The target is 4a-hydroxytetrahydrobiopterin dehydratase, an enzyme that helps recycle the cofactor tetrahydrobiopterin. Its site lies mainly along an exposed β-strand near the start of the chain, and the binder is a nanobody of 122 residues.

Target sequence: MMQLEKVFSFNNFEEALAFTNKVGRISEAAGHHPAVLTEWGRVSITWWSHKIRGLHHNDFIMAAKTDAIQTL

Starting nanobody: EVQLQASGGGLVQAGGSLRLSCAASGSIFRVNSMAWYRQSPGKERELVAKSNGRSTYYADSVKGRFTISNDAAKNTVDLQMNSLKPEDTAVYYCNARLIIDPNDPGLFLRVWGQGTQVTVSS

Backbone model:
């Protein structure tokens, strides 16, 4: 099984948590949900498609959407 | 396509040894880390040992008995398991965290191998 992981860095826990909430909103809107680990200064996001037990093109789309959050 | 192939499991008496091996193949820029996990029936999968080539981690239950080793040239990771106990009985899984794009350093591919059964009889 393959999963796509994207790691983002922040200055503190509050910024990491705020980013996590934004990821939650885009995940709900897309109906596709990742595993999210939020730590002081870091968020790790893991995407995969359970039905195919691996990666689908939508997982890459979601990873790109999380990149776009940081540029806003 | 990236694949992990795990091997080396089997049946062994308590006090015995086994060596597990895991090889990564396919389109890989670089291995970030490799790890062994295990899962007993009715329990969650637990991290047993991990190596990124600079440092190693071992679960407390296996320290001093298990040794993880990497061969970056072959993209393999081995787990030498000595002084095996019945409590070590589980399905063992290898996992790799791979860098697939040098231009996107925060992006990783995580790959799970198929499990290999280790059974330690008393």
């Amino acid at each position: 099984m393959m999963q796509l992981e994207k790691v983002f860095s922040f200055n503190n826990f509050e910024e990491a948590l705020a980013f996590t909430n934004k990821v939650g909103r885009i995940s709900e809107a897309a109906g596709h949900h990742p595993a999210v680990l939020t730590e002081w200064g870091r968020v790790s996001i893991t995407w995969w498609s359970h039905k195919i037990r691996g990666l689908h093109h939508n997982d890459f789309i979601m990873a790109a959407k999380t990149d776009a959050i940081q540029t806003l | 396509e990236v694949q992990l192939q795990a091997s080396g499991g089997g049946l062994v008496q308590a006090g015995g040894s086994l060596r597990l091996s895991c090889a990564a193949s396919g389109s890989i820029f670089r291995v970030n880390s490799m790890a062994w996990y295990r899962q007993s029936p009715g329990k969650e999968r637990e991290l047993v040992a991990k190596s990124n080539g600079r440092s190693t981690y071992y679960a407390d239950s296996v320290k001093g008995r298990f040794t993880i080793s990497n061969d970056a040239a072959k993209n393999t990771v081995d787990l030498q398991m000595n002084s095996l106990k019945p409590e070590d009985t589980a399905v063992y899984y290898c996992n790799a965290r791979l860098i697939i794009d040098p231009n996107d350093p925060g992006l990783f591919l995580r790959v799970w191998g198929q499990g290999t059964q280790v059974t330690v009889s008393s």

Residues are numbered sequentially along each chain, with no antibody numbering scheme. Every structure and outcome here is a computational prediction, and none comes from an assay.

The site comprises target M1, the strand from M2 to F8, and nearby R42, L55 and D67. The nanobody meets it with its CDR3 loop: the backbones of binder G106, F108 and R110, followed by framework W112, hydrogen-bond to those of target V7, E5, Q3 and M1, like neighbouring strands in a sheet. Each candidate is made from the working design, the best so far, and compared with it.

The first candidate changes D to N at position 104. Binder D104 forms a salt bridge with target K6 but also sits near the like charge of target D67. In silico, the candidate performs on a par with the working design and is not kept. N104 hydrogen-bonds to K6, so the lost attraction and the relieved repulsion may roughly cancel.

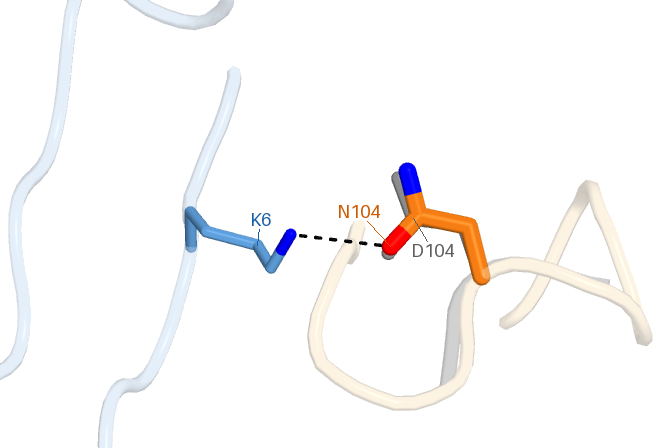
D to N at binder position 104 beside target K6, with the old side chain gray, the new one orange and target residues blue. Each close-up shows one of several predicted models, with close polar atoms joined by dashes; a bond that most other predictions lack is treated as absent in the text.

Next comes F to L at position 108, where the binder's ring lies against target E5 and V7 and its backbone pairs with E5. The predictions show no real difference, and F stays. L108 keeps the backbone bond but loses the packing. Binder G106 also loses its bond to V7 and R110 its salt bridge to E5, while R97 settles against E5. The contacts do not explain why these losses cost so little.

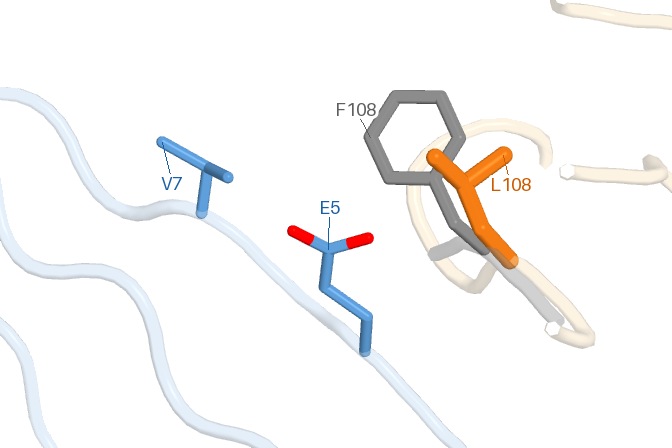
F to L at position 108, with target E5 and V7.

The same ring over target E5 and V7 is then changed from F to Y at position 108. This candidate matches the working design in silico without replacing it. Y108 reproduces the backbone bond and the packing, and its added hydroxyl finds no evident partner.

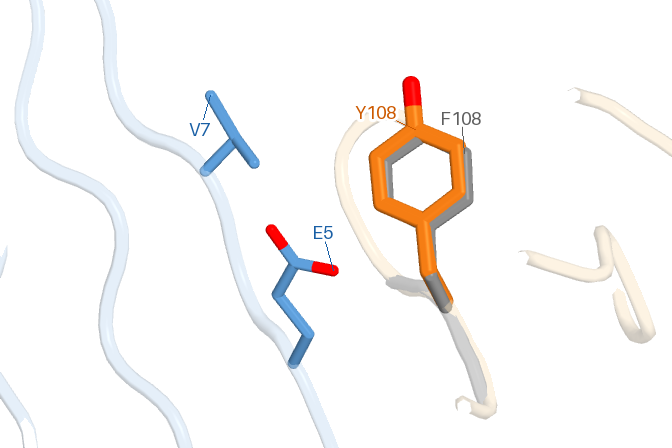
F to Y at position 108, with target E5 and V7.

Four changes now arrive together: D to Y at position 104, F to I at 108, L to G at 109 and R to Y at 110. The old residues supply salt bridges to target K6 and E5, backbone bonds to E5 and Q3, and packing against E5, V7 and M2. The candidate underperforms in silico and is dropped. It cannot be placed reliably on the target; removing charge pairing and hydrophobic cover at once may be too much, though no single change can be blamed.

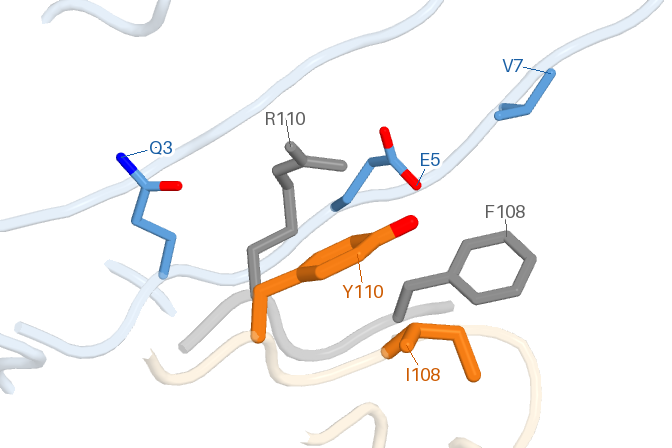
R to Y at position 110 and F to I at 108, with target Q3, E5 and V7.

Another candidate pairs L to M at position 107 with L to G at 109. Binder L107 rests against target L4 and K6, and L109 against M2. Computed performance falls below the working design's, so both leucines stay. No dependable binding geometry emerges. Glycine has no side chain to offer M2 and makes a strand more flexible, a plausible cause, although the methionine may contribute.

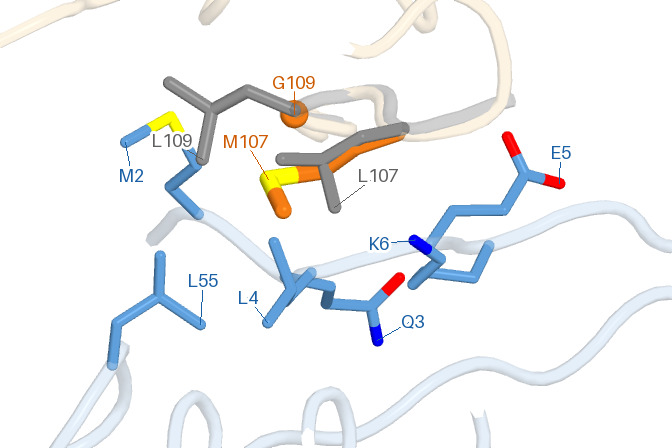
L to M at position 107 and L to G at 109, with target M2 through K6 and L55.

G to N at position 106 is then combined with V to L at 111. Binder G106 holds target V7 through its backbone alone, and V111 touches M2. The pair outperforms in silico and becomes the working design. N106 keeps the backbone pairing, adds a hydrogen bond to the backbone of V7 and nestles against that residue, while L111 still contacts M2. An amide suits the exposed polar groups of a strand edge, and a longer side chain may cover M2 better, but the two effects are not separated.

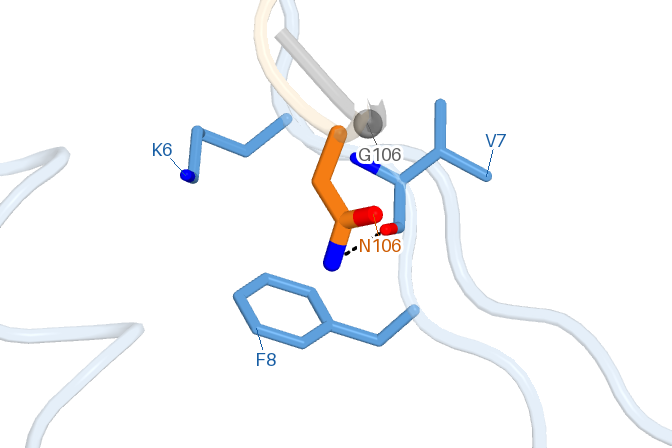
G to N at position 106, with target K6, V7 and F8.

The next candidate changes R to S at position 97, F to I at 108, L to I at 109 and R to K at 110. Both binder arginines form salt bridges with target E5, R110 also pairs with the backbone of Q3, F108 covers E5 and V7, and L109 meets M2. It underperforms in the calculations and is set aside. With its placement uncertain, one can only suspect the loss of charge at 97 or the reshaped packing at 108 and 109.

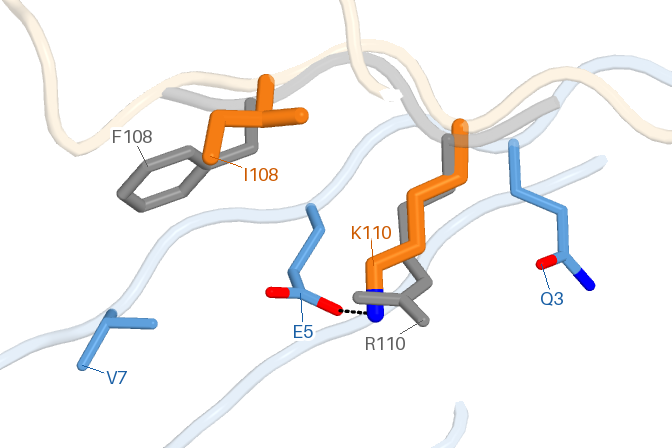
R to K at position 110 and F to I at 108, with target Q3, E5 and V7.

R to K at position 110 is also tried alone, replacing the arginine that bonds to target Q3 and E5. In silico this candidate outperforms the working design and takes its place. K110 preserves the backbone bond and the salt bridge, and now lies against E5 as well. Lysine's slimmer tip may let it fit closer to the glutamate. The result also suggests that the previous candidate suffered from its other changes.

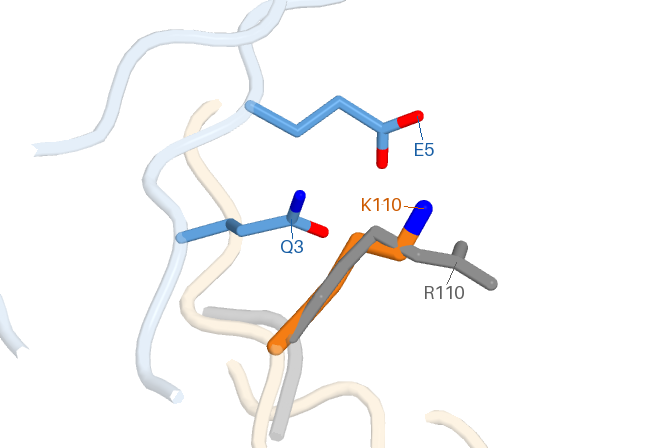
R to K at position 110, with target Q3 and E5.

A broader candidate changes N to W at position 106, L to R at 107, L to H at 109 and K to Y at 110. In the working design, N106 hydrogen-bonds to target K6 and V7, the leucines contact L4, K6 and M2, and K110 engages Q3 and E5. It underperforms by a wide margin in silico and is discarded. No trustworthy arrangement is predicted. Among several possible causes, it puts polar groups where leucines met hydrophobic side chains, including a positive charge near K6.

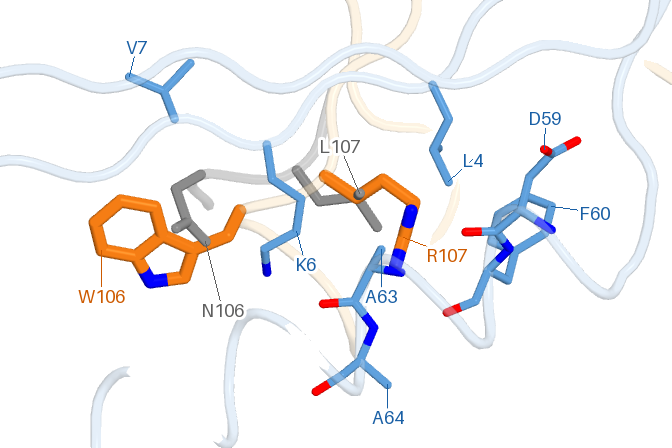
N to W at position 106 and L to R at 107, laid onto the earlier design's pose, with target residues including L4, K6, V7 and F60.

L to I at position 107 comes with L to Q at 111. The first leucine spans target L4 and K6, and the second touches M2. The computed result is far below the working design, which stands. I107 reaches L4 but no longer K6, while Q111 still touches M2. Binder R97 sheds a like-charge approach to target R42, evidently without compensating. Isoleucine's earlier branch point may shorten its reach, and a polar amide is probably a poor partner for methionine.

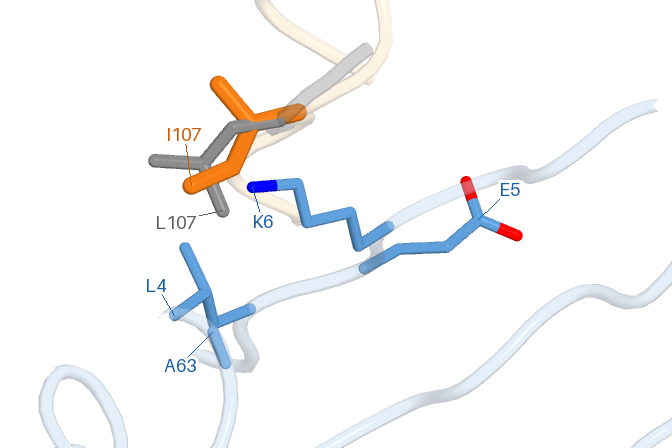
L to I at position 107, with target L4, E5, K6 and A63.

Then F to L at position 108 is joined by L to I at 111, altering the binder residues against target E5 and V7 and against M2. This combination underperforms in silico and is not retained. L108 keeps its backbone bond and touches E5 but not V7, and I111 stays against M2. Binder K110 gains contact with Q3 and loses its salt bridge to E5. Since F to L alone made little difference in an earlier design, the cost may come from isoleucine or from the combination.

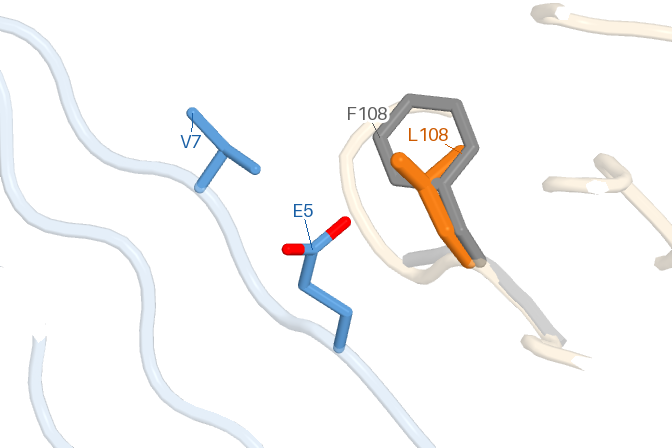
F to L at position 108, with target E5 and V7.

In CDR2, a candidate changes T to S at position 56, a residue with no lasting hold on the target. Computed performance is essentially unchanged, and T stays. The serine makes no consistent contact either, so the missing methyl group probably matters little.

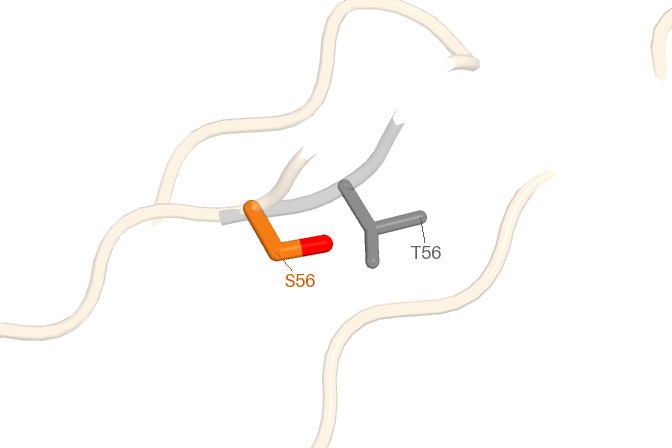
T to S at position 56, with no target residue close enough to draw.

Its neighbour, also clear of the target, is changed from S to T at position 55. The candidate runs level with the working design in silico and is left behind. T55 likewise stays out of the interface, which probably explains the tie.

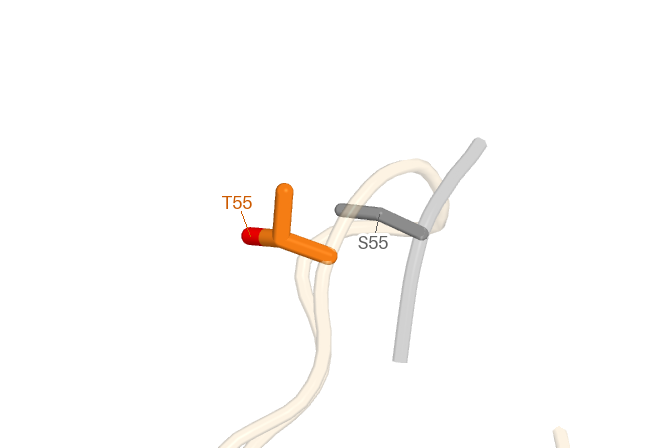
S to T at position 55, with no target residue close enough to draw.

Back in CDR3, L to P at position 107 accompanies F to L at 108. Between them, the old residues cover the target from L4 to V7. The candidate heavily underperforms in silico and is rejected. Its position on the target is unresolved. Proline is the likelier culprit, because it distorts strands and gives up leucine's reach, whereas L108 has been tolerated alone.

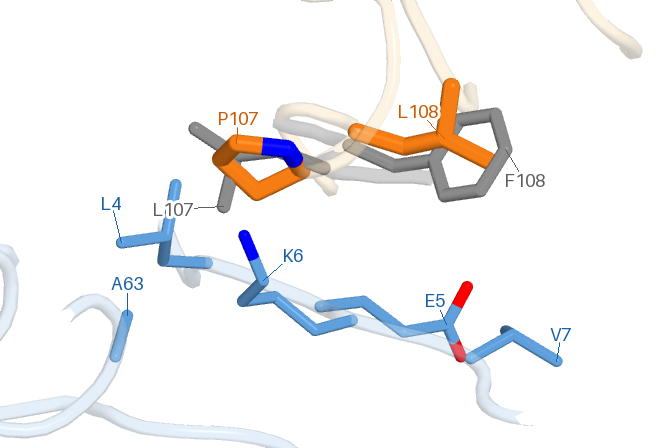
L to P at position 107 and F to L at 108, with target L4 through V7 and A63.

The following candidate changes D to S at position 104, N to D at 106, F to P at 108 and L to I at 109. The old residues contact target K6, V7, E5 and M2. In silico it falls far short, and the working design remains. No reliable complex is predicted. Proline lacks the backbone NH that position 108 would use in pairing with E5, and aspartate cannot donate a side-chain hydrogen bond as asparagine can; either could contribute.

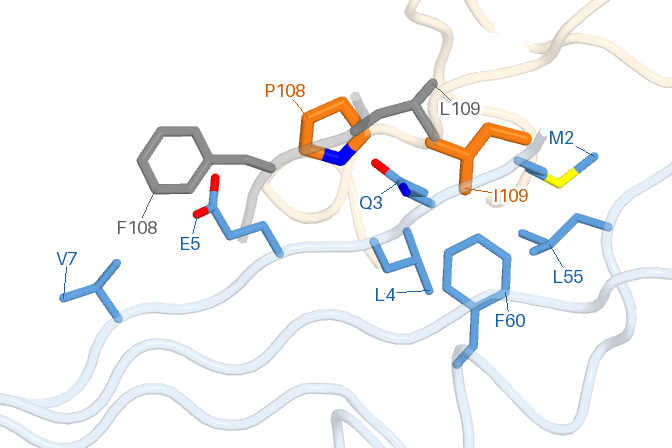
L to I at position 109 and F to P at 108, with target residues including M2, E5, V7 and L55.

A more scattered set changes S to T at position 33 in CDR1, T to S at 56, D to Q at 104 and P to L at 105. Of these, only D104 consistently meets the target, pairing with K6 close to D67. The candidate outperforms in silico, and all four changes enter the working design. Q104 hydrogen-bonds to K6 without the repulsion from D67, and the other three still make no regular contact. Binder N106 now leans against K6, while K110 loses its salt bridge to E5. Neutralizing 104 with asparagine did not help earlier, so glutamine's extra length or a loop freed of proline may matter, but neither is isolated.

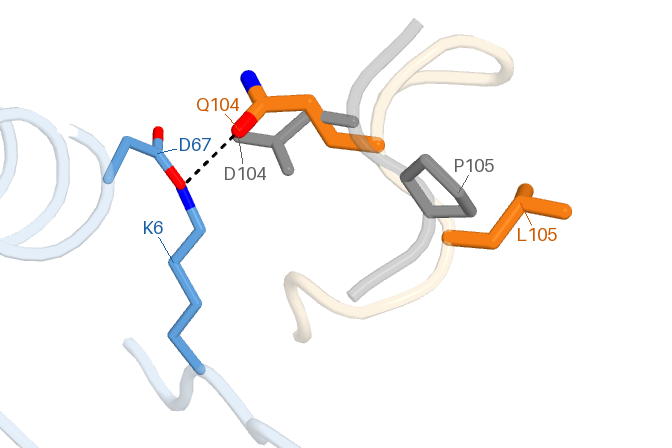
D to Q at position 104 and P to L at 105, with target K6 and D67.

Q to K at position 104 is next paired with L to A at 107. Binder Q104 hydrogen-bonds to target K6, and L107 lies across L4 and K6. The calculations have it underperforming sharply, so neither change is kept. K104 makes no stable contact, A107 touches K6 but misses L4, and N106 no longer leans on K6. Repulsion between the lysines and lost hydrophobic cover are both plausible causes.

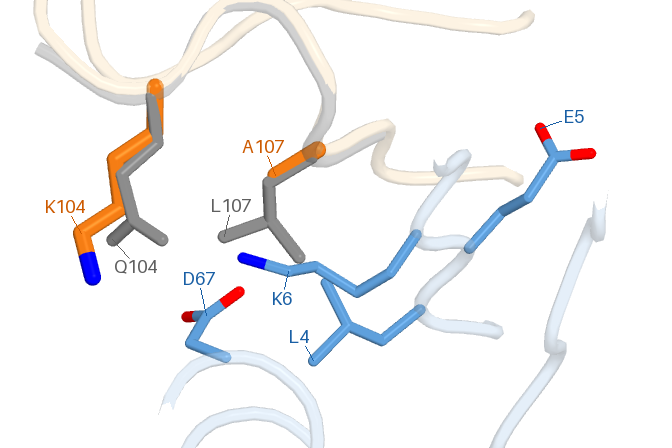
L to A at position 107 and Q to K at 104, with target L4, E5, K6 and D67.

R to I at position 97 is tried with N to R at 106. Binder R97 forms a salt bridge with target E5, though near the like charge of R42, and N106 lies against K6 and bonds to V7. This candidate underperforms greatly in silico and is not adopted. It has no well-defined placement. The changes remove a positive charge from beside E5 and add one near K6, and both could be unfavorable.

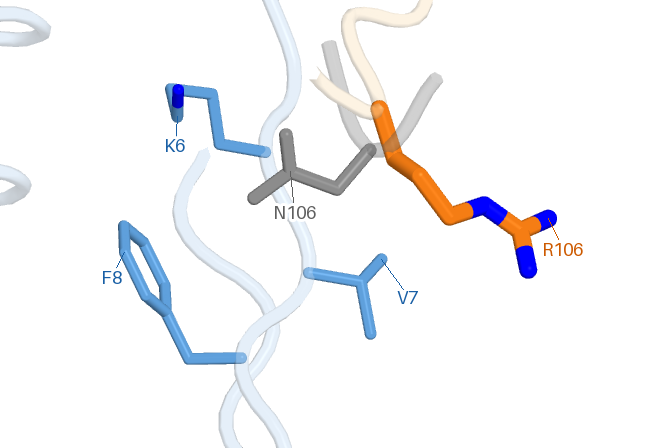
N to R at position 106, with target K6, V7 and F8.

The best design overall is therefore the one carrying S to T at position 33, T to S at 56, D to Q at 104, P to L at 105, G to N at 106, R to K at 110 and V to L at 111. It far outperforms the starting nanobody in silico, although its predicted interface is only moderately confident.

Final nanobody: EVQLQASGGGLVQAGGSLRLSCAASGSIFRVNTMAWYRQSPGKERELVAKSNGRSSYYADSVKGRFTISNDAAKNTVDLQMNSLKPEDTAVYYCNARLIIDPNQLNLFLKLWGQGTQVTVSS

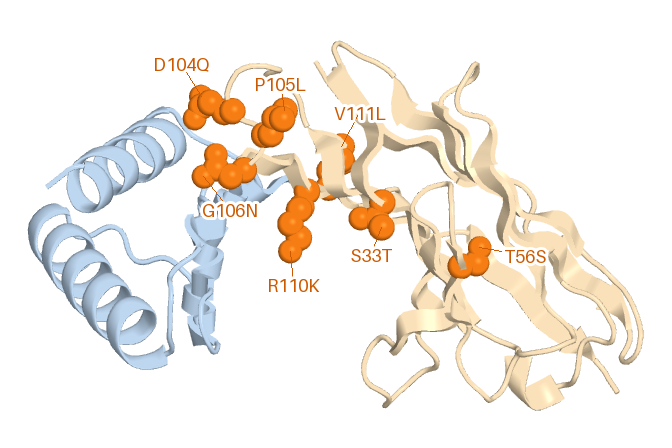
The whole final complex, with the target pale blue, the binder pale orange and the side chains that differ from the start as orange spheres.

For this target, the predictions favor a CDR3 that runs alongside the exposed strand, with binder positions 106, 108 and 110 pairing with the backbones of target V7, E5 and Q3. They favor leucines at 107, against target L4 and K6, and at 109 and 111, against M2. Position 108 accepts F or Y over E5 and V7, and L is tolerated alone. Near target K6, the best design uses neutral amides, N at 106 and Q at 104, although D and N perform alike at 104. Near E5, the predictions favor keeping R at 97 and using K at 110, whose close fit may matter more than its salt bridge.

They disfavor proline at 107 or 108, glycine at 109, replacing the interface leucines with smaller, polar or β-branched residues, adding positive charge near target K6 and removing it from binder position 97. These cautions come from candidates with several changes, so each is an inference. Conservative changes at 55 and 56, away from the target, make little predicted difference on their own.